# Varying a minibinder against a TsaA-like protein

How should a small protein meet a surface where charged groups, exposed backbone and greasy side chains lie close together? Every polar group it covers gives up water and needs a replacement partner, while every hydrophobic patch calls for a matching shape. That is the problem posed by our target, a TsaA-like domain-containing protein from Sulfolobaceae.

The target sequence, possibly one domain of the full protein: MSVCFKYIGYIKRKDNSSSRQDIVEVIVDKEYEEGLTGIEGFSHIILVYHLHLVNEYRLIRDRDNIKIGVFATRSQFRPNPIGISVCELVKREGNILYVRGVNAYDGTPVLDIKPYDEWDRVEKIRVPFWHNAK

The starting design, a helical minibinder of 82 residues: GYTKKEVLKKLPEIFKAAKKEVKKSDFDEEDAKKLIKRADHSHEELSKLVKEDKMDPDRALKLAKKVAADVANGSDVGQFSN

A model of the two together, with the target as the first chain:
Amino acid sequence: MSVCFKYIGYIKRKDNSSSRQDIVEVIVDKEYEEGLTGIEGFSHIILVYHLHLVNEYRLIRDRDNIKIGVFATRSQFRPNPIGISVCELVKREGNILYVRGVNAYDGTPVLDIKPYDEWDRVEKIRVPFWHNAK
Amino acid sequence: GYTKKEVLKKLPEIFKAAKKEVKKSDFDEEDAKKLIKRADHSHEELSKLVKEDKMDPDRALKLAKKVAADVANGSDVGQFSN
């Protein structure tokens, strides 16, 4: 059994770069534009997008005799290839958000946008020794 | 820029070249298989978007070249694994 979500927009990049440092456009479909009301009060947003060029996944990765499950990673090769990025919201012009911090390809469909706020902030975290080892 | 027909003709060549580079590289077998499958799926998706007029042909060609280069290098795009 599956469920279907609608795309609400897409990421537009000026060139074929995928740098997180670039300011890119999040084009929100006109149908959903009024849903952006109030978003400019947030310095940062959470962008949720579909890595639509991926259709393979692996549940377990063996690395240096350590089995790591896909959900303990941010690999695109997951059952639902959903990407998330906390982005700086640079400005808004109508249905267009200008953001920094996403490395998704030009044309990547957007599933959802949420504000980043105090609920998301965690200052002290623990990660396993194999995380960010490289 | 390139027309829809021209882009649809170029896409197979671009991804075929990327897969050839993956096969010549020293990726392990499982990683090579994933890169090959990613190339095939990307080719299929970009062709569909162009055929259905959901992406400008010239933008699709530029994206195809970027995706193909990332496949050939084994680079993650859109996110990375830790």
């Amino acid at each position: 059994m599956s469920v279907c979500f609608k795309y609400i927009g897409y990421i537009k990049r000026k060139d074929n770069s995928s740098s997180r440092q670039d300011i890119v456009e999040v084009i929100v479909d006109k149908e959903y534009e009024e849903g952006l009301t109030g978003i400019e009060g947030f310095s940062h947003i959470i962008l949720v997008y579909h890595l639509h060029l991926v259709n393979e996944y692996r549940l377990i990765r063996d690395r240096d005799n350590i089995k790591i499950g896909v959900f303990a990673t941010r690999s695109q090769f997951r059952p639902n290839p959903i990407g998330i990025s906390v982005c700086e919201l640079v400005k808004r012009e109508g249905n267009i958000l200008y953001v920094r911090g996403v490395n998704a390809y030009d044309g990547t469909p957007v599933l959802d946008i949420k504000p980043y706020d105090e609920w998301d902030r965690v200052e002290k975290i623990r990660v396993p020794f194999w995380h960010n080892a490289k | 820029g390139y027309t829809k027909k021209e882009v649809l003709k170029k896409l197979p060549e671009i991804f075929k070249a990327a897969k050839k580079e993956v096969k010549k590289s020293d990726f392990d077998e499982e990683d090579a298989k994933k890169l090959i499958k990613r190339a095939d799926h990307s080719h299929e998706e970009l062709s569909k978007l162009v055929k259905e007029d959901k992406m400008d042909p010239d933008r699709a060609l530029k994206l195809a070249k970027k995706v193909a280069a990332d496949v050939a290098n084994g680079s993650d795009v859109g996110q990375f694994s830790n």

All structures and effects on binding here are computed, not measured. Each round makes one mutation in the baseline, the best binder so far, and only a mutation that improves on it is carried forward.

## Round 1: Tyrosine in place of Arg59

Following the move to tyrosine in place of Arg59, the binder is predicted to hold the target less tightly. This helix 3 arginine forms a salt bridge with the target's Asp106, although it also lies against the positive target residue Lys12. The variant has no reliable modelled placement, so blaming the missing charge is an inference. Arginine stays.

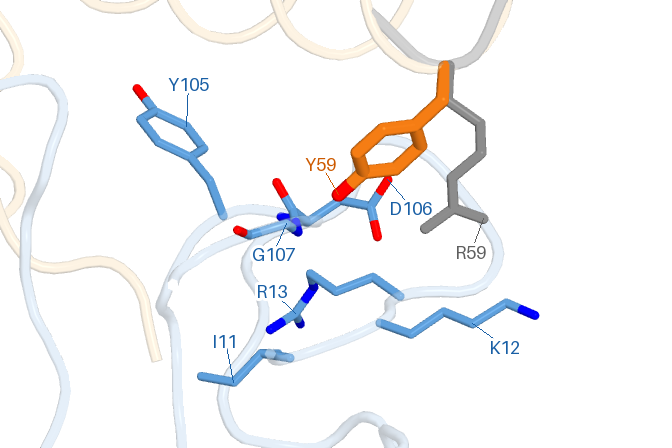
Tyrosine (orange) in place of Arg59 (gray), overlaid on the baseline's pose, with target residues including Lys12 and Asp106 in blue. Only one of the repeated predictions is pictured each time, with dashes for its possible hydrogen bonds; the text follows the consensus of the predictions, so the two can differ.

## Round 2: Aspartate in place of Ser81

Predicted binding strength with aspartate in place of Ser81 seems level with the baseline. This loop serine only grazes the target's Arg74 and Ser75, and aspartate just brushes Arg74, probably too loosely for the opposite charges to pay off. Binder Ser42 gains a hydrogen bond to the backbone of target Leu53, but the mutation is not kept.

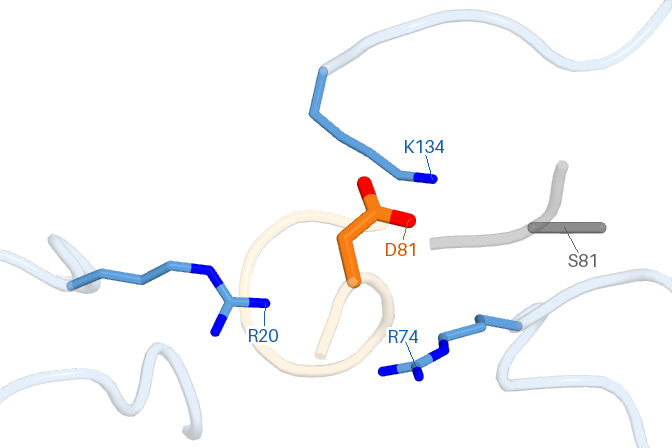
Aspartate in place of Ser81, with target Arg20, Arg74 and Lys134.

## Round 3: Aspartate in place of Val77

With aspartate in place of Val77, predicted binding falls. The loop valine hardly reaches the target's Asn103, and the variant cannot be placed with confidence, so contacts do not explain the loss. Perhaps a charge here unsettles the loop. Valine remains.

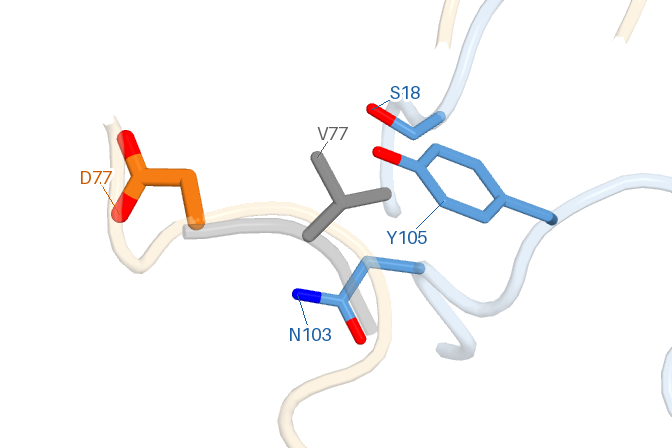
Aspartate in place of Val77, with target Ser18, Asn103 and Tyr105.

## Round 4: Threonine in place of His41

As long as it carries threonine in place of His41, the binder is expected to underperform the baseline. From helix 2, histidine rests against the target's Leu53, Val54 and Asn55, hydrogen bonding to Asn55 and the backbone of target His52. The variant's pose is uncertain, but a short, branched threonine probably cannot cover that stretch.

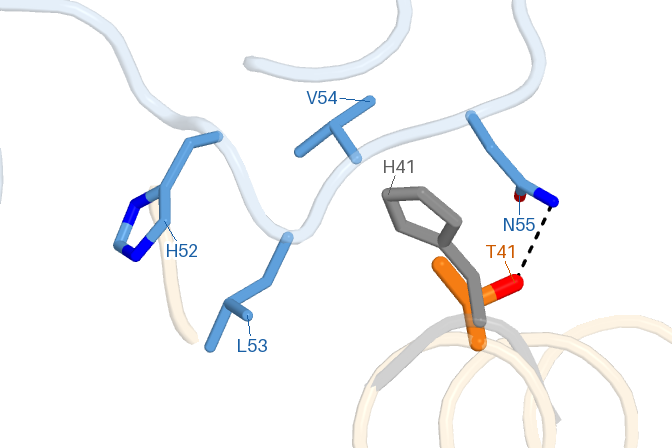
Threonine in place of His41, with target His52 through Asn55.

## Round 5: Asparagine in place of Lys37

Basically, asparagine in place of Lys37 leaves predicted binding where it was. The helix 2 lysine makes a salt bridge with the target's Glu56, and asparagine keeps the contact without the charge. That bridge seems to be worth little, as is common when water competes for both partners.

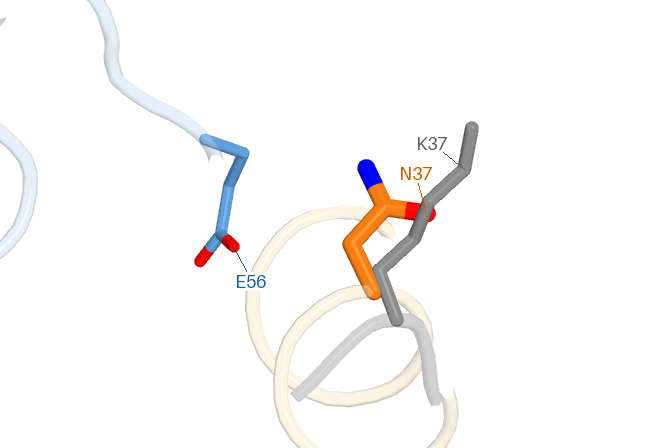
Asparagine in place of Lys37, with target Glu56.

## Round 6: Histidine in place of Leu63

The computed effect of histidine in place of Leu63 is weaker binding. Leucine, on helix 3, lies against the target's Tyr105. No dependable pose emerges for the variant, though a more polar, rigid side chain plausibly suits that aromatic neighbour less well. The starting design is still the baseline.

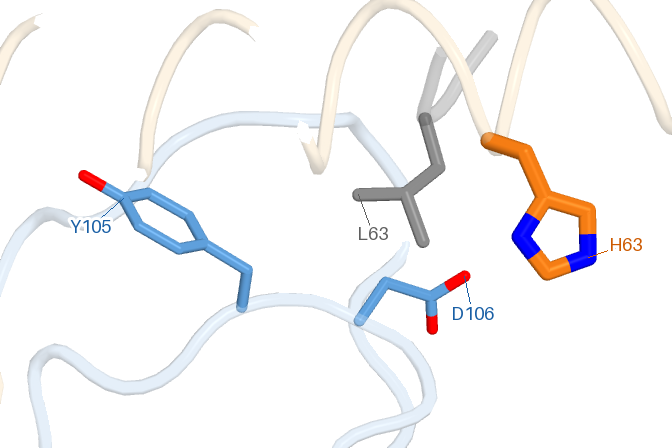
Histidine in place of Leu63, with target Tyr105 and Asp106.

## Round 7: Leucine in place of Lys34

Following the change to leucine in place of Lys34, the binder is predicted to bind far more tightly. On helix 2, lysine holds its positive charge close to the target's Arg58, which is also positive. Leucine keeps the packing against Arg58 and adds contact with target Phe77. Relief of repulsion and better hydrophobic contact probably both contribute. This variant becomes the baseline.

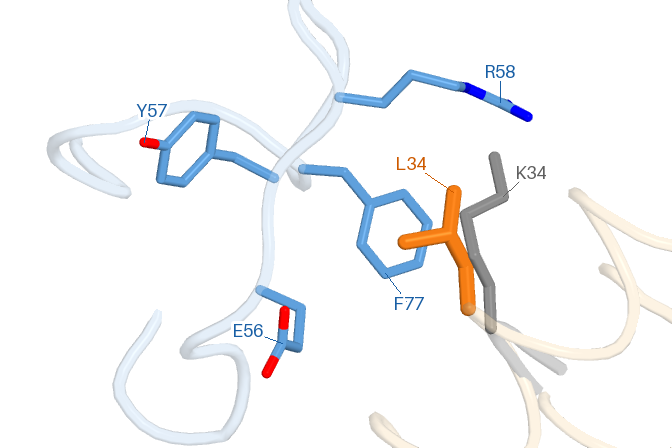
Leucine in place of Lys34, with target Glu56, Tyr57, Arg58 and Phe77.

## Round 8: Lysine in place of Arg38

Modelled binding strength with lysine in place of Arg38 seems higher than the baseline's. This helix 2 arginine touches the target's Gln76 and Phe77 and hydrogen bonds to its Tyr105. Lysine keeps that packing, adds target Val54, and bonds to Gln76 instead.

The binder also shifts. Its loop residues Asp76 and Val77 meet target Phe77 and its Phe80 meets target Ile68, while its Ser42 loses a hydrogen bond to the target backbone. Lysine's smaller charged tip may allow this seating. The mutation joins Leu34 in the baseline.

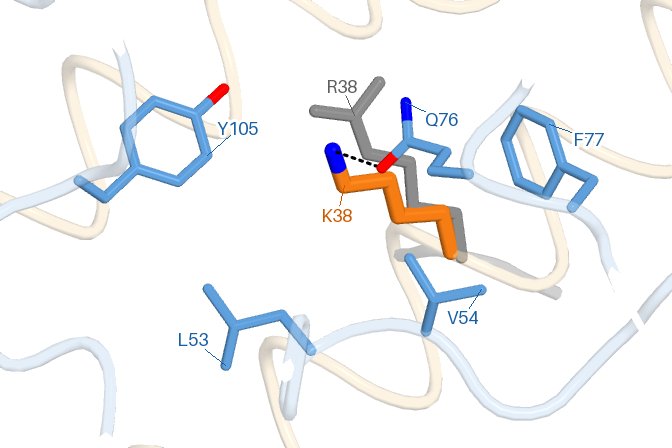
Lysine in place of Arg38, with target Val54, Gln76, Phe77 and Tyr105.

## Round 9: Tyrosine in place of Arg59

With tyrosine in place of Arg59 on the updated baseline, predicted binding falls sharply. Tyrosine hydrogen bonds to the target's Asp106, but arginine's salt bridge there is gone, as is its bond to the backbone of target Arg13. The binder moves, and its Asp76 and Val77 leave target Phe77. A neutral hydrogen bond appears to be a poor substitute for this charge pair.

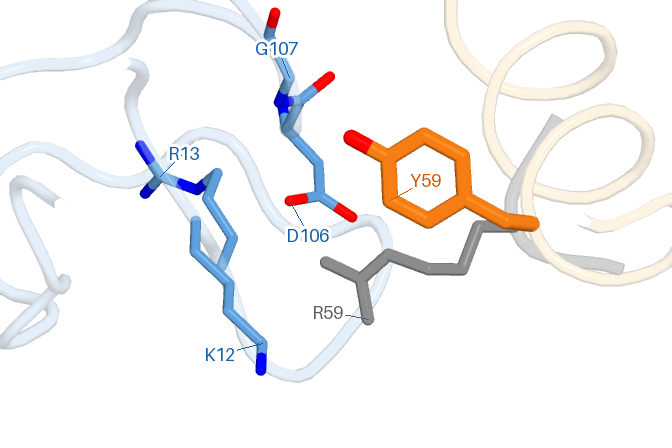
Tyrosine in place of Arg59, with target Lys12, Arg13 and Asp106.

## Round 10: Leucine in place of Glu30

A binder with leucine in place of Glu30 is expected to track the baseline closely. The helix 2 glutamate forms a salt bridge with the target's Arg58, which leucine scarcely reaches. Binder Asp31 also pairs with Arg58 and may cushion the loss. Glutamate stays.

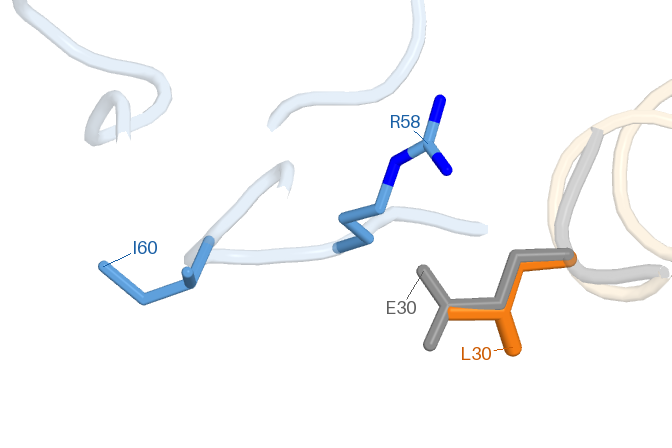
Leucine in place of Glu30, with target Arg58 and Ile60.

## Round 11: Histidine in place of Lys38

Histidine in place of Lys38 pushes predicted binding downward. It still touches the target's Phe77 and bonds to the backbone of target Leu53, but gives up lysine's contacts with target Val54 and Gln76. The binder repositions, losing the loop contacts gained in round 8. Taken with arginine's result, this suggests that the position favors a long, slender side chain.

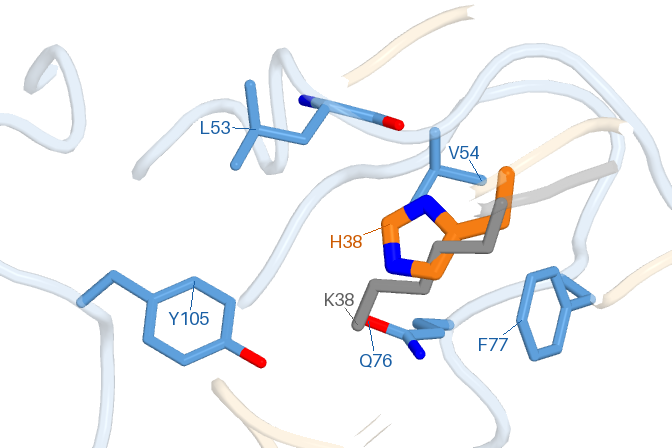
Histidine in place of Lys38, with target Leu53, Val54, Gln76 and Phe77.

## Round 12: Asparagine in place of His41

The predicted effect of asparagine in place of His41 is reduced binding. Asparagine touches the target's Asn55 and finds a hydrogen bond to its Leu53 backbone, but loses histidine's own hydrogen bonds and the packing against target Leu53 and Val54. Helix 3 sheds contacts too. The ability to hydrogen bond is apparently not enough here.

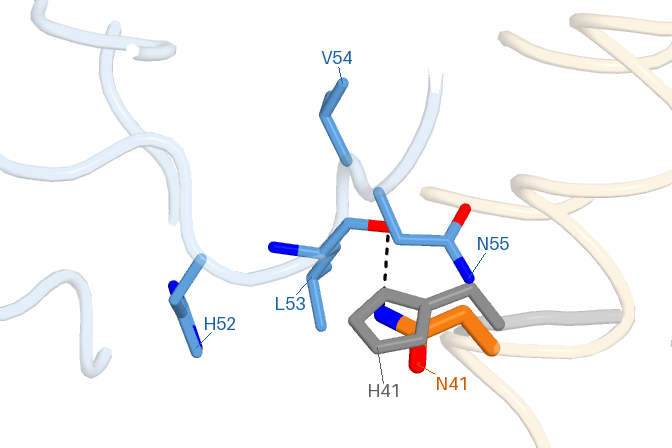
Asparagine in place of His41, with target His52 through Asn55.

## Round 13: Tyrosine in place of Glu45

Following the switch to tyrosine in place of Glu45, the binder is predicted to bind about as tightly as the baseline. From helix 2, both residues touch the target's Leu53, and tyrosine adds packing and a hydrogen bond with target His52. The pose changes, giving the backbone of binder Ser81 bonds to target Arg20 and Asn103 but pulling binder Lys38 and His41 off target Val54. Gains and losses seem to cancel, and glutamate remains.

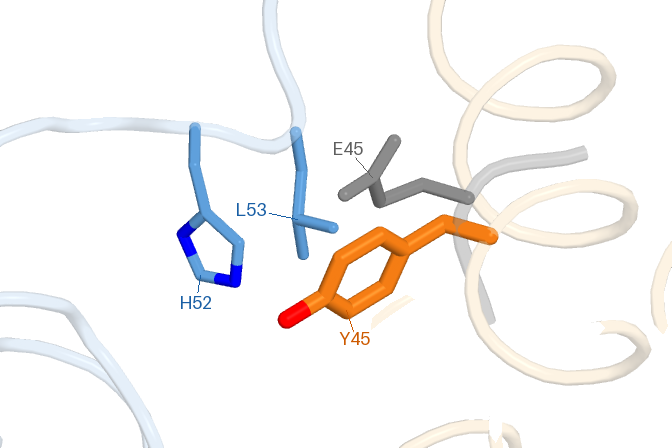
Tyrosine in place of Glu45, with target His52 and Leu53.

## Round 14: Valine in place of Leu34

Computed binding strength with valine in place of Leu34 seems lower than the baseline's. Leucine spans the target's Glu56, Arg58 and Phe77, whereas valine trades Arg58 for target Tyr57. Both avoid lysine's charge, so shape probably matters too: valine is shorter, and its branch next to the backbone is less comfortable in a helix.

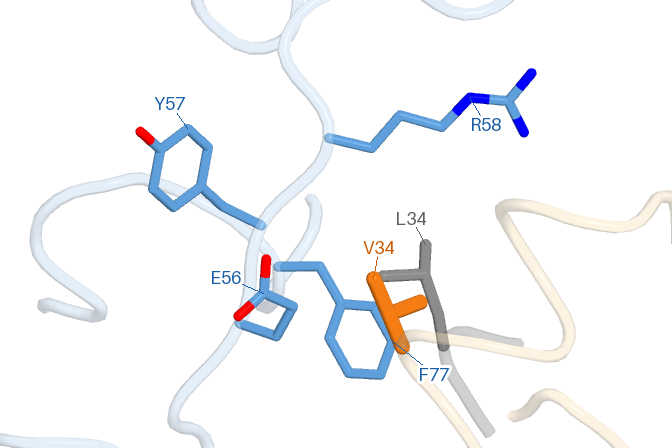
Valine in place of Leu34, with target Glu56, Tyr57, Arg58 and Phe77.

## Round 15: Phenylalanine in place of Ser42

With phenylalanine in place of Ser42, predicted binding drops steeply. The small helix 2 serine only skims the target's Leu53, and phenylalanine makes fuller contact. However, binder Lys38 and His41 both lose target Val54, and His41 loses its bond to the backbone of target His52. The ring may act as a wedge that holds its neighbours away.

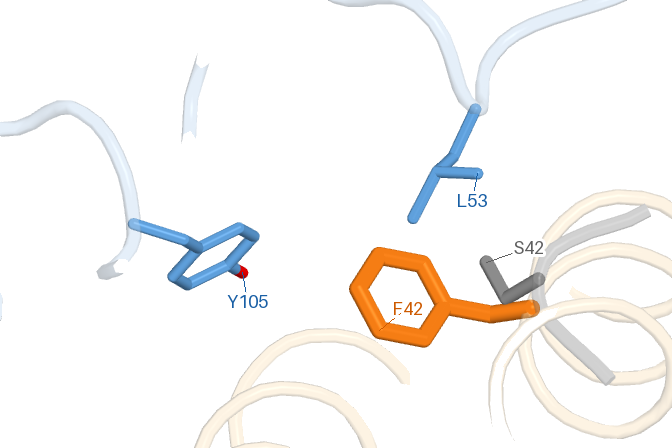
Phenylalanine in place of Ser42, with target Leu53 and Tyr105.

## Round 16: Phenylalanine in place of His41

As long as it has phenylalanine in place of His41, the binder is expected to stay close to the baseline. Phenylalanine cannot make histidine's hydrogen bonds, yet it still covers the target's Leu53, Val54 and Asn55. Set beside threonine and asparagine, this suggests that a flat ring matters more than polarity. With no gain, histidine stays.

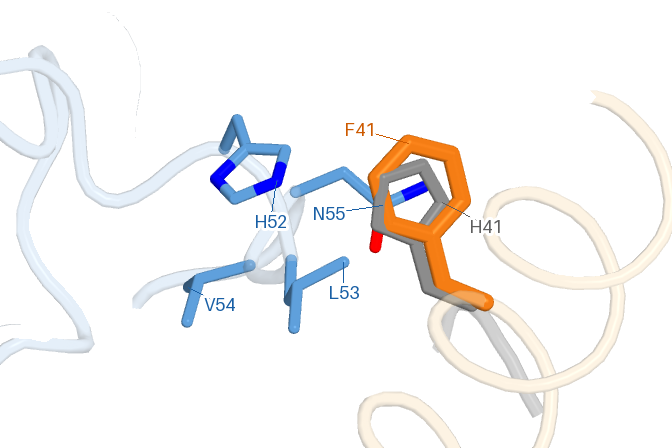
Phenylalanine in place of His41, with target His52 through Asn55.

## Round 17: Arginine in place of Asp31

Basically, arginine in place of Asp31 pushes modelled binding downward. The helix 2 aspartate forms salt bridges with the target's Arg58 and Arg61. Arginine loses these, keeping only a glancing contact with Arg58 as the binder shifts. Reversing the charge likely turns attraction into repulsion.

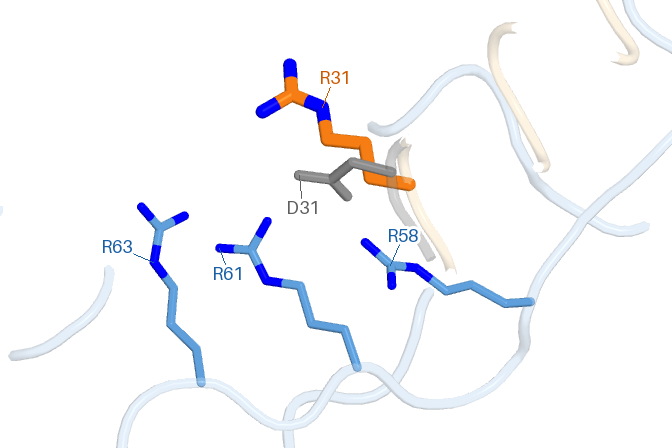
Arginine in place of Asp31, with target Arg58, Arg61 and Arg63.

## Round 18: Glutamate in place of Ile14

Predicted target engagement with glutamate in place of Ile14 is comparable to the baseline. This position is on helix 1, where neither residue makes lasting contact with the target, and only small changes appear elsewhere. The mutation is not kept, and the tie says little about its effect on the binder's own stability.

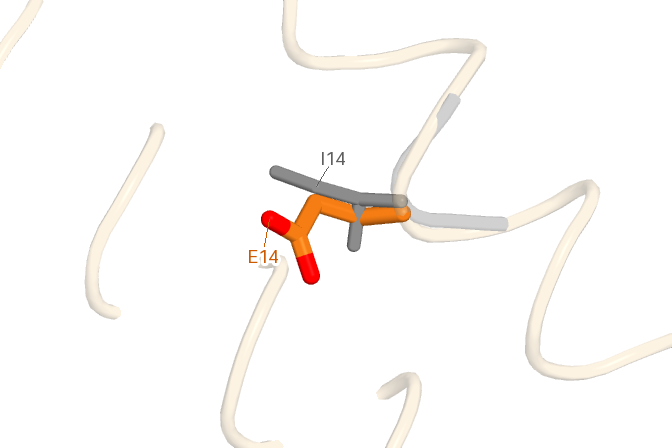
Glutamate in place of Ile14, with no target residue near enough to draw.

## Round 19: Lysine in place of His41

Following the change to lysine in place of His41, the binder is predicted to bind less tightly. Lysine reaches the target's Leu53 and Asn55 but misses its Val54 and makes none of histidine's hydrogen bonds. The pose shifts, and binder Leu34 loses target Arg58. A flexible chain seems unable to stand in for a ring, so histidine remains.

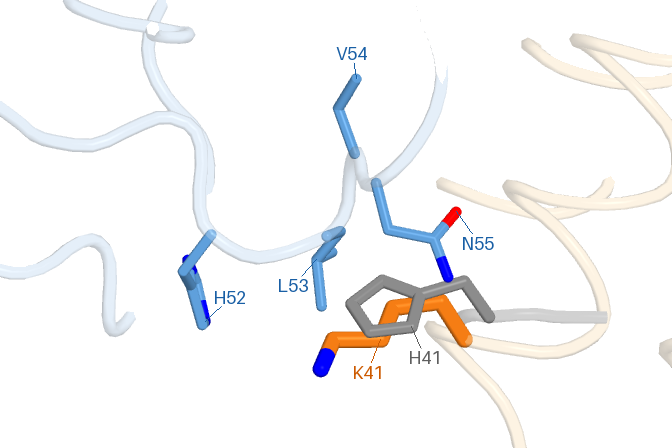
Lysine in place of His41, with target His52 through Asn55.

## Leucine in place of Lys34 with lysine in place of Arg38

The best design in the series is the round 8 variant, which carries these two mutations. Its predicted binding is far better than the starting design's, and its interface is modelled with confidence.

Its sequence: GYTKKEVLKKLPEIFKAAKKEVKKSDFDEEDAKLLIKKADHSHEELSKLVKEDKMDPDRALKLAKKVAADVANGSDVGQFSN

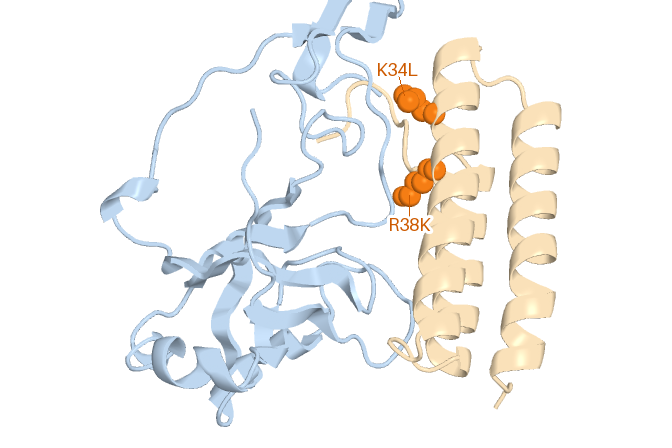
The whole complex, with the target pale blue, the binder pale orange, and the changed binder side chains Leu34 and Lys38 as orange spheres.

## What this target wants from a binder

On helix 2, the predictions favor an acid at position 31 facing the target's Arg58 and Arg61, and leucine at 34 reaching from target Arg58 to Phe77. They prefer lysine at 38, beside the target's Val54 and Gln76, and a flat ring at 41, either histidine or phenylalanine, across target Leu53 to Asn55. Position 42 appears best left small.

On helix 3, they favor arginine at 59 paired with target Asp106, and leucine at 63 against target Tyr105, which binder Lys66, Val67 and Asp70 also contact. The binder's loop completes the modelled interface, with Val77 on target Phe77 and Phe80 against the target's Arg63, Ile68 and Trp130.

The predictions disfavor positive charge at binder positions 31 and 34, a bulky ring at 42, tyrosine at 59, histidine at 63 and aspartate at 77. They tolerate the substitutions tried at 14, 30, 37, 45 and 81, even where a salt bridge disappears. Above all, they favor side chains that fit their own patch of the target while leaving their neighbours well seated.